# Tuning a nanobody against a bacterial immunity protein

The chemical problem at this site is its mixed surface. Aromatic and aliphatic side chains offer something to pack against, but they lie beside charged groups and glycine-containing loops that present mostly backbone. A binder has to cover the greasy parts without stranding the polar ones.

The target is Immunity protein 27 of a bacterial polymorphic toxin system, possibly just one domain of it. All structures and binding effects here are predicted, not measured.

Target sequence: MKLKSEETKLIGNWIFDNEKIITDPVSERINYLIKNYLIKIKTDESGWDILYQDIEDKRYWELIFSQSNLQGGGPPSLLSIDETIAKKKYNILNK

Starting nanobody: QVQLVESGGGLVQAGGSLRLSCAASGITIIGLFLAWYRQDPGKQRALVARISSYVDARYDDSVKGRFTISRDNAKNTVHLQMNSLKPEDTAVYYCNALDPDTLKQYWGQGTQVTVSS

Structure prediction before any mutation:
Amino acid sequence: MKLKSEETKLIGNWIFDNEKIITDPVSERINYLIKNYLIKIKTDESGWDILYQDIEDKRYWELIFSQSNLQGGGPPSLLSIDETIAKKKYNILNK
Amino acid sequence: QVQLVESGGGLVQAGGSLRLSCAASGITIIGLFLAWYRQDPGKQRALVARISSYVDARYDDSVKGRFTISRDNAKNTVHLQMNSLKPEDTAVYYCNALDPDTLKQYWGQGTQVTVSS
Repeated sequence: MKLKSEETKLIGNWIFDNEKIITDPVSERINYLIKNYLIKIKTDESGWDILYQDIEDKRYWELIFSQSNLQGGGPPSLLSIDETIAKKKYNILNK
Repeated sequence: QVQLVESGGGLVQAGGSLRLSCAASGITIIGLFLAWYRQDPGKQRALVARISSYVDARYDDSVKGRFTISRDNAKNTVHLQMNSLKPEDTAVYYCNALDPDTLKQYWGQGTQVTVSS
């Protein structure tokens, strides 16, 4: 449920059933985390990537979407990102 | 109730142009990812173009330079300008919206585009 200290990435997949995308278990966990656990910080300048922070260990995570031919631009992925890189990419003033 | 309604499809000669429109109701498109997909008979829907919550756009290679996706947040619409149309562009075109905060998707009913040689 919570992100473990050894986890650095969650890679979602979508299953197409009829005309709808059905989320896989990893995508459902990503949705749970972004709604109930992670704190949304900011969207990047491109408008595609979204930065979150874990409230307990303060790690930064990016929500990204693949740019494949999959419906909806591809399934979600949640990737840990170094604090220094995150501050630069998302233009965060933190000191 | 969220609804996406496509318009602007039809019959056009090869080399011609069409402009597809998608009007959203029951939801604001602000903050959403928006896209156009096409569907050929018996196949899954395939990405044609998508646009980020801002202005960044991505295209399938077969349409680069010919099609342009755009969003109008004030009018709550997304468009696909289709130029230099080819018979191979014949398909049903669908509007799609993805809310990255909930991962929920919305689809329109589709509009037929037919390109005659």

Numbering is sequential along each chain, with no antibody scheme applied. Mutations are always in the nanobody. Each mutant is compared with the parent sequence, the best design up to that point, and its mutations are dropped unless I say they are kept.

In the starting model, the nanobody's CDR2 gathers around target Trp48 and the loop just before it. CDR1 residue Phe33 bridges target Trp48 and Phe65, while CDR3 covers Phe65 and reaches a neighboring helix.

## Mutant 1

Pro100→Gly + Leu103→Tyr, both in CDR3, is predicted to be very harmful. In the parent, Pro100 rests on target Ile50 and Phe65, and Leu103 fits among target Asn31, Ile34, Phe65 and Pro76. The mutant has no reliable binding pose. Glycine may loosen the loop and tyrosine may crowd its neighbors, but the effects cannot be separated.

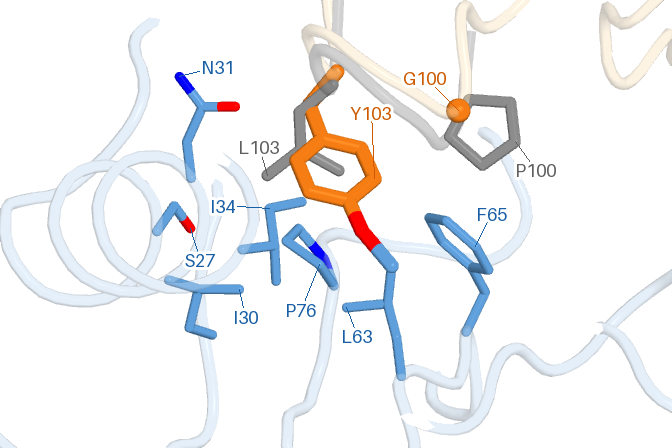
Leu103→Tyr and Pro100→Gly near target Asn31, Ile34, Phe65 and Pro76, with old side chains gray, new ones orange and target residues blue. In every panel, a dashed line is a polar contact in that particular model; the description keeps to bonds found in a majority of the models.

## Mutant 2

Arg50→Tyr + Leu103→Met comes out far behind in the prediction. The parent's Arg50, in CDR2, lies against target Trp48 and hydrogen-bonds to the backbone of target Gly73. Methionine keeps position 103 hydrophobic but lacks leucine's branched shape. With no dependable pose, either mutation could be responsible.

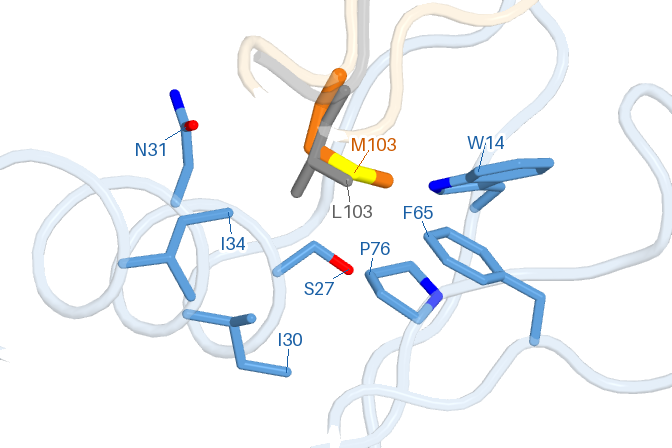
Leu103→Met, overlaid on the parent's pose, near target Ile34, Phe65 and Pro76.

## Mutant 3

Tyr54→Thr + Asp101→Arg underperforms badly in silico. Tyr54 in CDR2 normally covers target Glu45 and Gly47, and Asp101 in CDR3 forms a salt bridge with target Lys40. The new complex is too uncertain to read, but putting a positive charge opposite that lysine is a plausible liability.

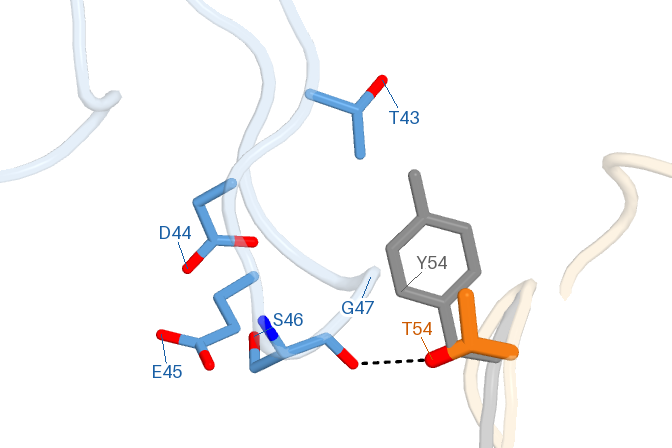
Tyr54→Thr beside target Asp44, Glu45, Ser46 and Gly47.

## Mutant 4

With Phe33→Leu + Ser52→Ala, the design falls far behind in the prediction, and no convincing pose emerges. Leucine gives up the ring that spans target Trp48 and Phe65. Alanine removes the hydroxyl of CDR2 residue Ser52, whose hydrogen bond in the parent goes to the backbone of target Ser46. Both look conservative, yet each deletes a specific chemical feature.

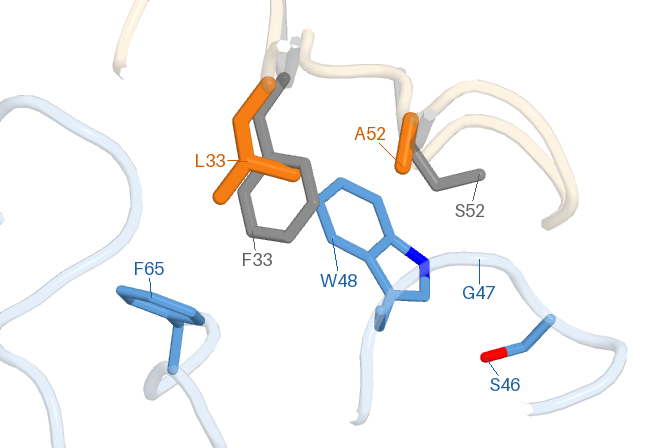
Ser52→Ala and Phe33→Leu, overlaid on the parent's pose, with target Ser46, Gly47, Trp48 and Phe65.

## Mutant 5

Phe33→Ile + Ser53→Gly is predicted to be severely harmful. The parent's Ser53 hydrogen-bonds to target Gly47 through both backbone and side chain, and glycine can supply only the former. Placement is again uncertain. Sharing this result with the Leu33 mutant suggests that an aliphatic group is a poor stand-in for the ring.

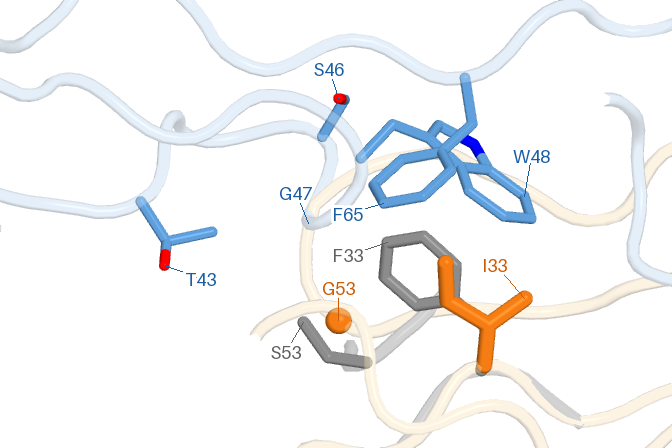
Phe33→Ile and Ser53→Gly, overlaid on the parent's pose, with target Gly47, Trp48 and Phe65.

## Mutant 6

Arg58→Met + Asp101→Phe lands well behind the parent in the prediction. Arg58, in CDR2, leans on target Trp48, which methionine could in principle also do. Phenylalanine, however, cannot replace the salt bridge to target Lys40. That is my likelier suspect, though there is no trustworthy pose to check.

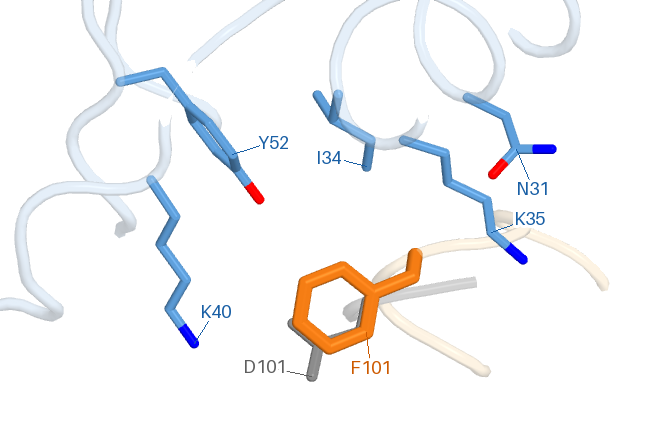
Asp101→Phe near target Lys35, Lys40 and Tyr52.

## Mutant 7

The CDR2 pair Ile51→Pro + Asp56→Gln underperforms heavily in silico. Ile51 only grazes target Trp48, whereas Asp56 both sits against it and hydrogen-bonds to it. The mutant finds no settled position. Proline might distort the backbone, or the longer, neutral glutamine might miss the hydrogen bond.

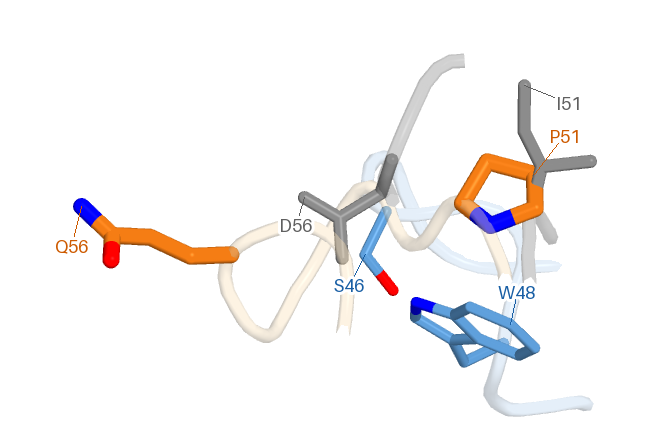
Asp56→Gln and Ile51→Pro, overlaid on the parent's pose, beside target Ser46 and Trp48.

## Mutant 8

Ser52→Gln + Asp101→Asn is predicted to do great harm, leaving no credible pose. Ser52 tucks against target Gly47 and Trp48, where glutamine may be too large. Asparagine preserves the shape of Asp101 but not its charge, so it cannot form a salt bridge with target Lys40.

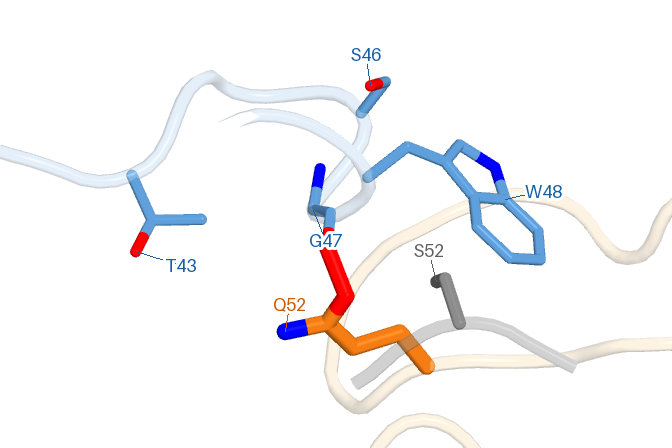
Ser52→Gln beside target Ser46, Gly47 and Trp48.

## Mutant 9

Leu98→Gln + Leu103→Gly, in CDR3, comes out a long way behind in the prediction. Gln98 keeps leucine's contact with target Phe65, adds target Trp14 and hydrogen-bonds to the backbone of target Gly74. Gly103, though, abandons target Ile34, Phe65 and Pro76 and only skims Asn31. Framework Tyr37 also loses its hydrogen bond to target Gly72. The new contacts apparently cannot make up for the lost ones.

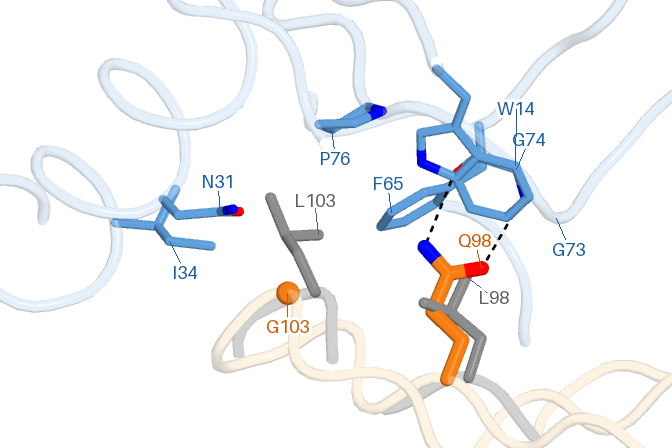
Leu103→Gly and Leu98→Gln with target Trp14, Asn31, Ile34, Phe65 and Gly74.

## Mutant 10

Tyr54→Thr + Leu103→Tyr also underperforms by a wide margin in silico. Threonine shortens the side chain facing target Glu45 and Gly47, while tyrosine enlarges the one facing target Phe65 and Pro76. No firm pose results. Each has already fared poorly with another partner, which casts suspicion on both without isolating either.

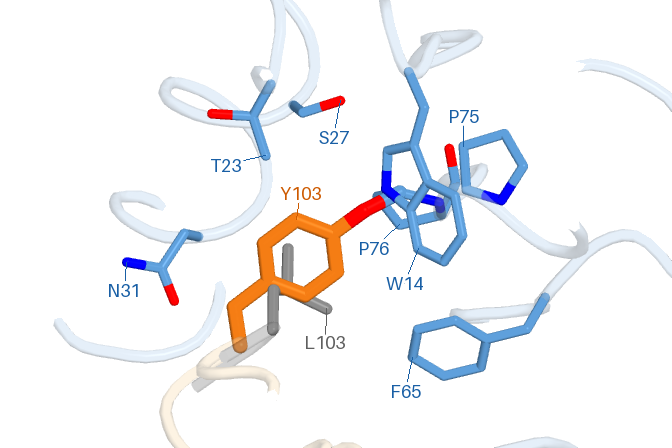
Leu103→Tyr near target Asn31, Phe65 and Pro76.

## Mutant 11

Ile30→Ser + Tyr54→Lys is predicted to be helpful. CDR1 position 30 has no lasting target contact before or after. Lys54 keeps tyrosine's contacts with target Glu45 and Gly47, adds Ser46 and hydrogen-bonds to the backbone of Asp44. A long, positive side chain plausibly suits this acidic loop, although no salt bridge is modelled.

Elsewhere, framework Arg45 gains a hydrogen bond to the backbone of target Glu19, Leu98 reaches target Trp14, and Leu103 reaches target Ile30. Ser53 loses its hydrogen bonding to target Gly47. Lysine is the more obvious contributor, but serine could act indirectly. Both are kept in the new parent sequence.

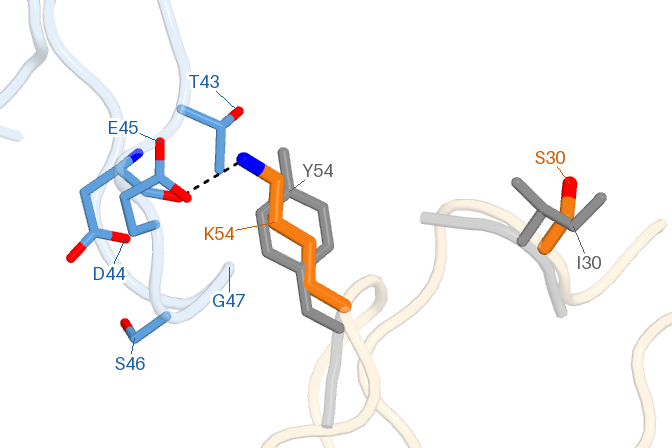
Tyr54→Lys and Ile30→Ser, with target Asp44, Glu45, Ser46 and Gly47.

## Mutant 12

Arg58→Glu + Gln105→Leu is predicted to be harmless, about level with the parent. Glu58 settles against target Trp48, which arginine now only brushes. In CDR3, Leu105 keeps the contact with target Trp14 and adds Ile21. Ser53 recovers its hydrogen bonding, but Arg45 loses its bond to target Glu19 and Leu103 leaves target Ile30. Gains and losses may cancel, and the parent stays.

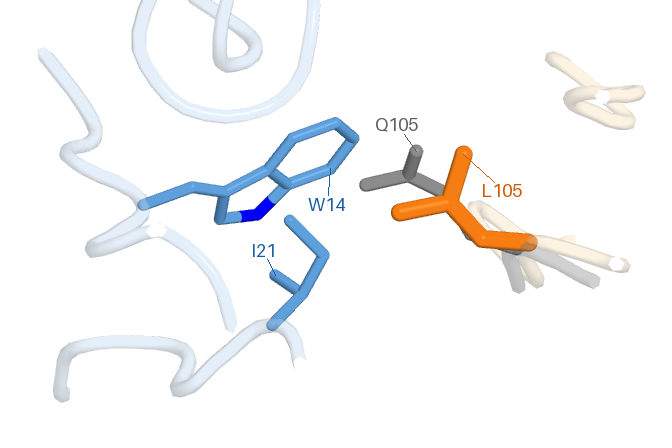
Gln105→Leu beside target Trp14 and Ile21.

## Mutant 13

Asp56→Glu + Leu103→Arg trails far behind in the prediction. Glu56 still hydrogen-bonds to target Trp48 but no longer lies against it. Arg103 keeps target Asn31 and bonds to the Gly74 backbone, giving up Ile30, Ile34, Phe65 and Pro76. The nanobody shifts, making framework contacts around target Leu70 while losing others at Phe16 and Glu19. A charged group seems ill-suited to leucine's hydrophobic niche.

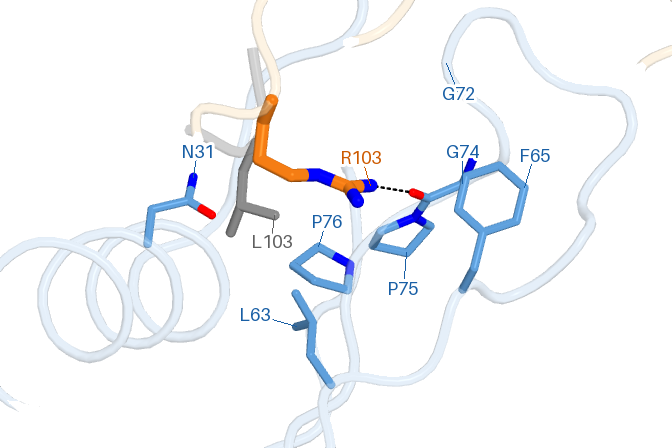
Leu103→Arg near target Asn31, Phe65, Gly74 and Pro76.

## Mutant 14

Ile51→Leu + Ser53→Asn is predicted to be very harmful. Position 51 remains in only marginal contact with target Trp48, and Asn53 actually sits closer against target Gly47 than serine does. The contacts do not explain this loss.

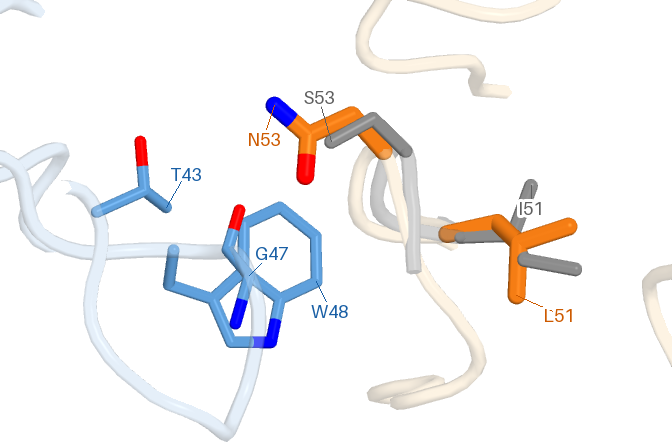
Ser53→Asn and Ile51→Leu beside target Gly47 and Trp48.

## Mutant 15

Arg50→Pro + Gln105→Met outperforms the parent in silico. In this parent Arg50 packs only against target Trp48, and proline keeps that contact while adding target Gly73. Met105 lies on target Trp14, as glutamine does. The Asp56 backbone gains a hydrogen bond to target Trp48, and Arg58 gains one to the backbone of target Gln71.

A compact ring may fit better between the tryptophan and the glycine-rich loop, and methionine is a less polar partner for Trp14. The credit is shared, and both are carried forward.

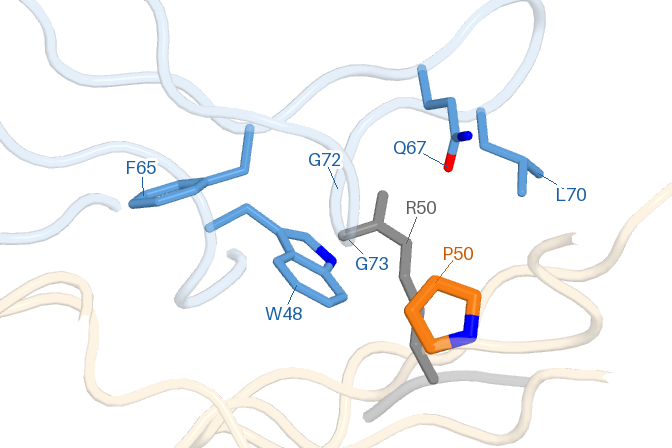
Arg50→Pro among target Trp48, Leu70, Gly72 and Gly73.

## Mutant 16

Ser53→Pro + Arg58→Gly comes out ahead in the prediction. Pro53, like serine, makes only glancing contact with target Gly47. Gly58 surrenders arginine's packing and hydrogen bond at target Gln71, and just brushes Leu70. Pro50 now packs against target Leu70 while framework Leu47 leaves it, and the Asp56 backbone bond is lost.

Contacts alone do not account for the gain. Proline might steady CDR2, or removing arginine might let the target loop settle. This mutant becomes the parent sequence.

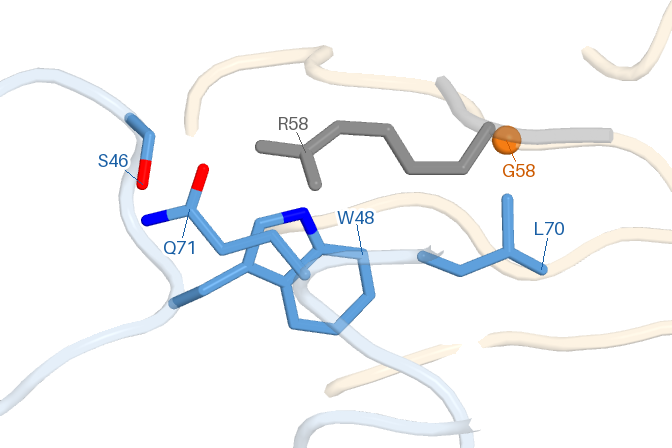
Arg58→Gly near target Trp48, Leu70 and Gln71.

## Mutant 17

Pro50→Arg + Pro100→Val underperforms sharply in silico. Arg50 keeps all of proline's partners and hydrogen-bonds to the backbone of target Leu70 and Gln71. Val100 still meets target Ile50 and Phe65, and the backbone of nanobody Thr102 gains a bond to target Asn31. The richer contacts give no hint of the loss. Removing the prolines may cost backbone rigidity, which would also fit the Gly100 mutant.

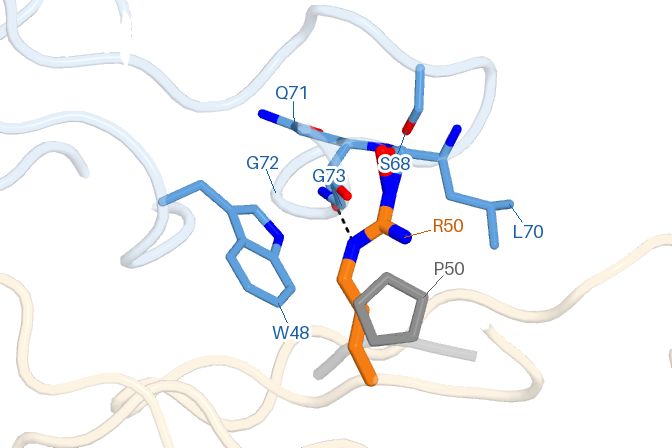
Pro50→Arg with target Trp48, Leu70, Gln71 and Gly73.

## Mutant 18

Phe33→Met + Lys54→Tyr is predicted to be highly harmful, and the pose becomes unreliable. Tyrosine removes the lysine that bonds to the backbone of target Asp44, and methionine removes the ring between target Trp48 and Phe65. Because the starting design docks with Tyr54, I suspect position 33 more, though the background has changed.

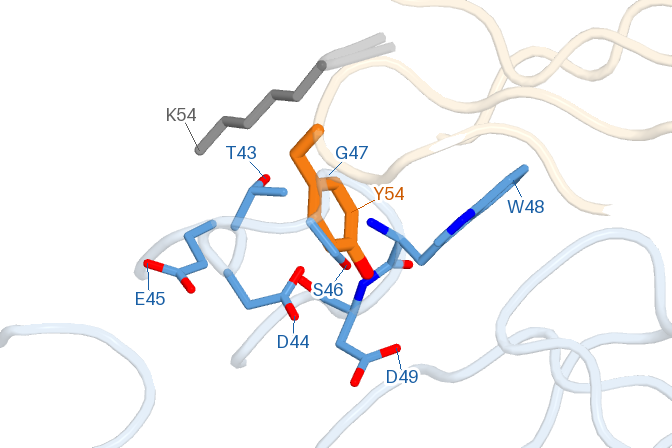
Lys54→Tyr, overlaid on the parent's pose, beside target Asp44, Glu45, Ser46 and Gly47.

## Mutant 19

Phe33→Asn + Ser52→Asn ends up far behind in the prediction, with no well-defined complex. Asn33 offers a small polar group to target Trp48 and Phe65. Asn52 is bulkier than the serine that bonds to the backbone of target Ser46. Either mismatch could be enough.

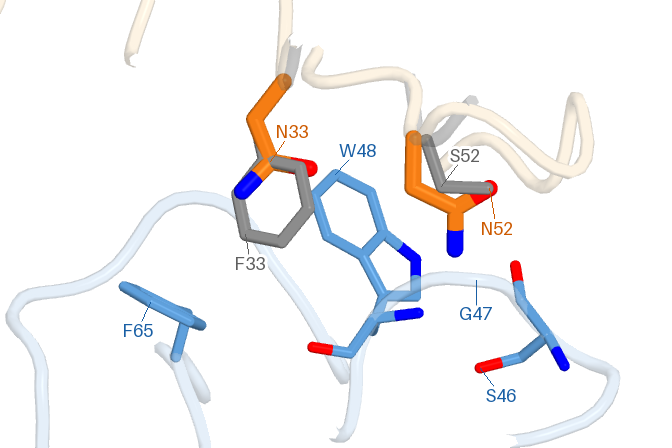
Ser52→Asn and Phe33→Asn, overlaid on the parent's pose, with target Ser46, Gly47, Trp48 and Phe65.

## What this target wants

The best design is mutant 16, carrying Ile30→Ser + Arg50→Pro + Ser53→Pro + Tyr54→Lys + Arg58→Gly + Gln105→Met. It far outperforms the starting nanobody in silico, and its interface is modelled with confidence.

Final nanobody: QVQLVESGGGLVQAGGSLRLSCAASGITISGLFLAWYRQDPGKQRALVAPISPKVDAGYDDSVKGRFTISRDNAKNTVHLQMNSLKPEDTAVYYCNALDPDTLKMYWGQGTQVTVSS

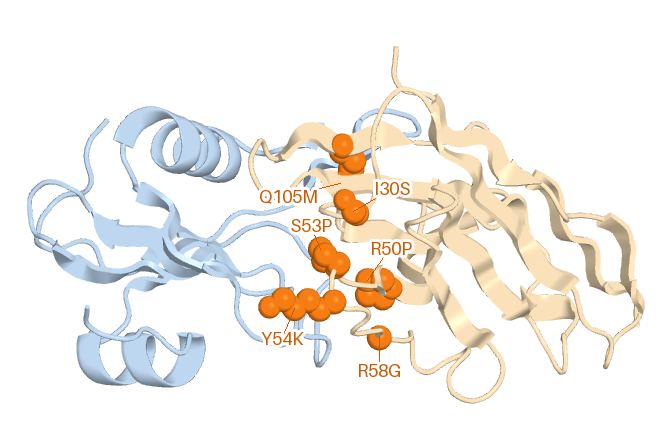
The final complex, with the target pale blue, the nanobody pale orange and side chains that differ from the start as orange spheres.

Since every mutant changes a pair of residues, preferences at single positions are inferences. The predictions favor a hydrophobic core built on target Trp48 and Phe65. On the nanobody, that means an aromatic Phe33 spanning both, Leu98 and Pro100 against Phe65, and a branched Leu103 fitting among target Ile34, Phe65 and Pro76.

Around that core, they favor well-placed polar groups: a small Ser52 for the target Ser46 backbone, a short Asp56 for target Trp48, a long, positive Lys54 along the acidic loop, and a negative Asp101 opposite target Lys40. They also favor a compact CDR2 with Pro50, Pro53 and Gly58, and accommodate a hydrophobic Met105 over target Trp14 and Ile21.

The predictions argue against removing the ring at nanobody position 33 or the charge at 101, and against replacing Ile51, Ser52, Asp56, Pro100 or Leu103. Above all, they discourage trading hydrophobic fit or loop rigidity for extra hydrogen bonds.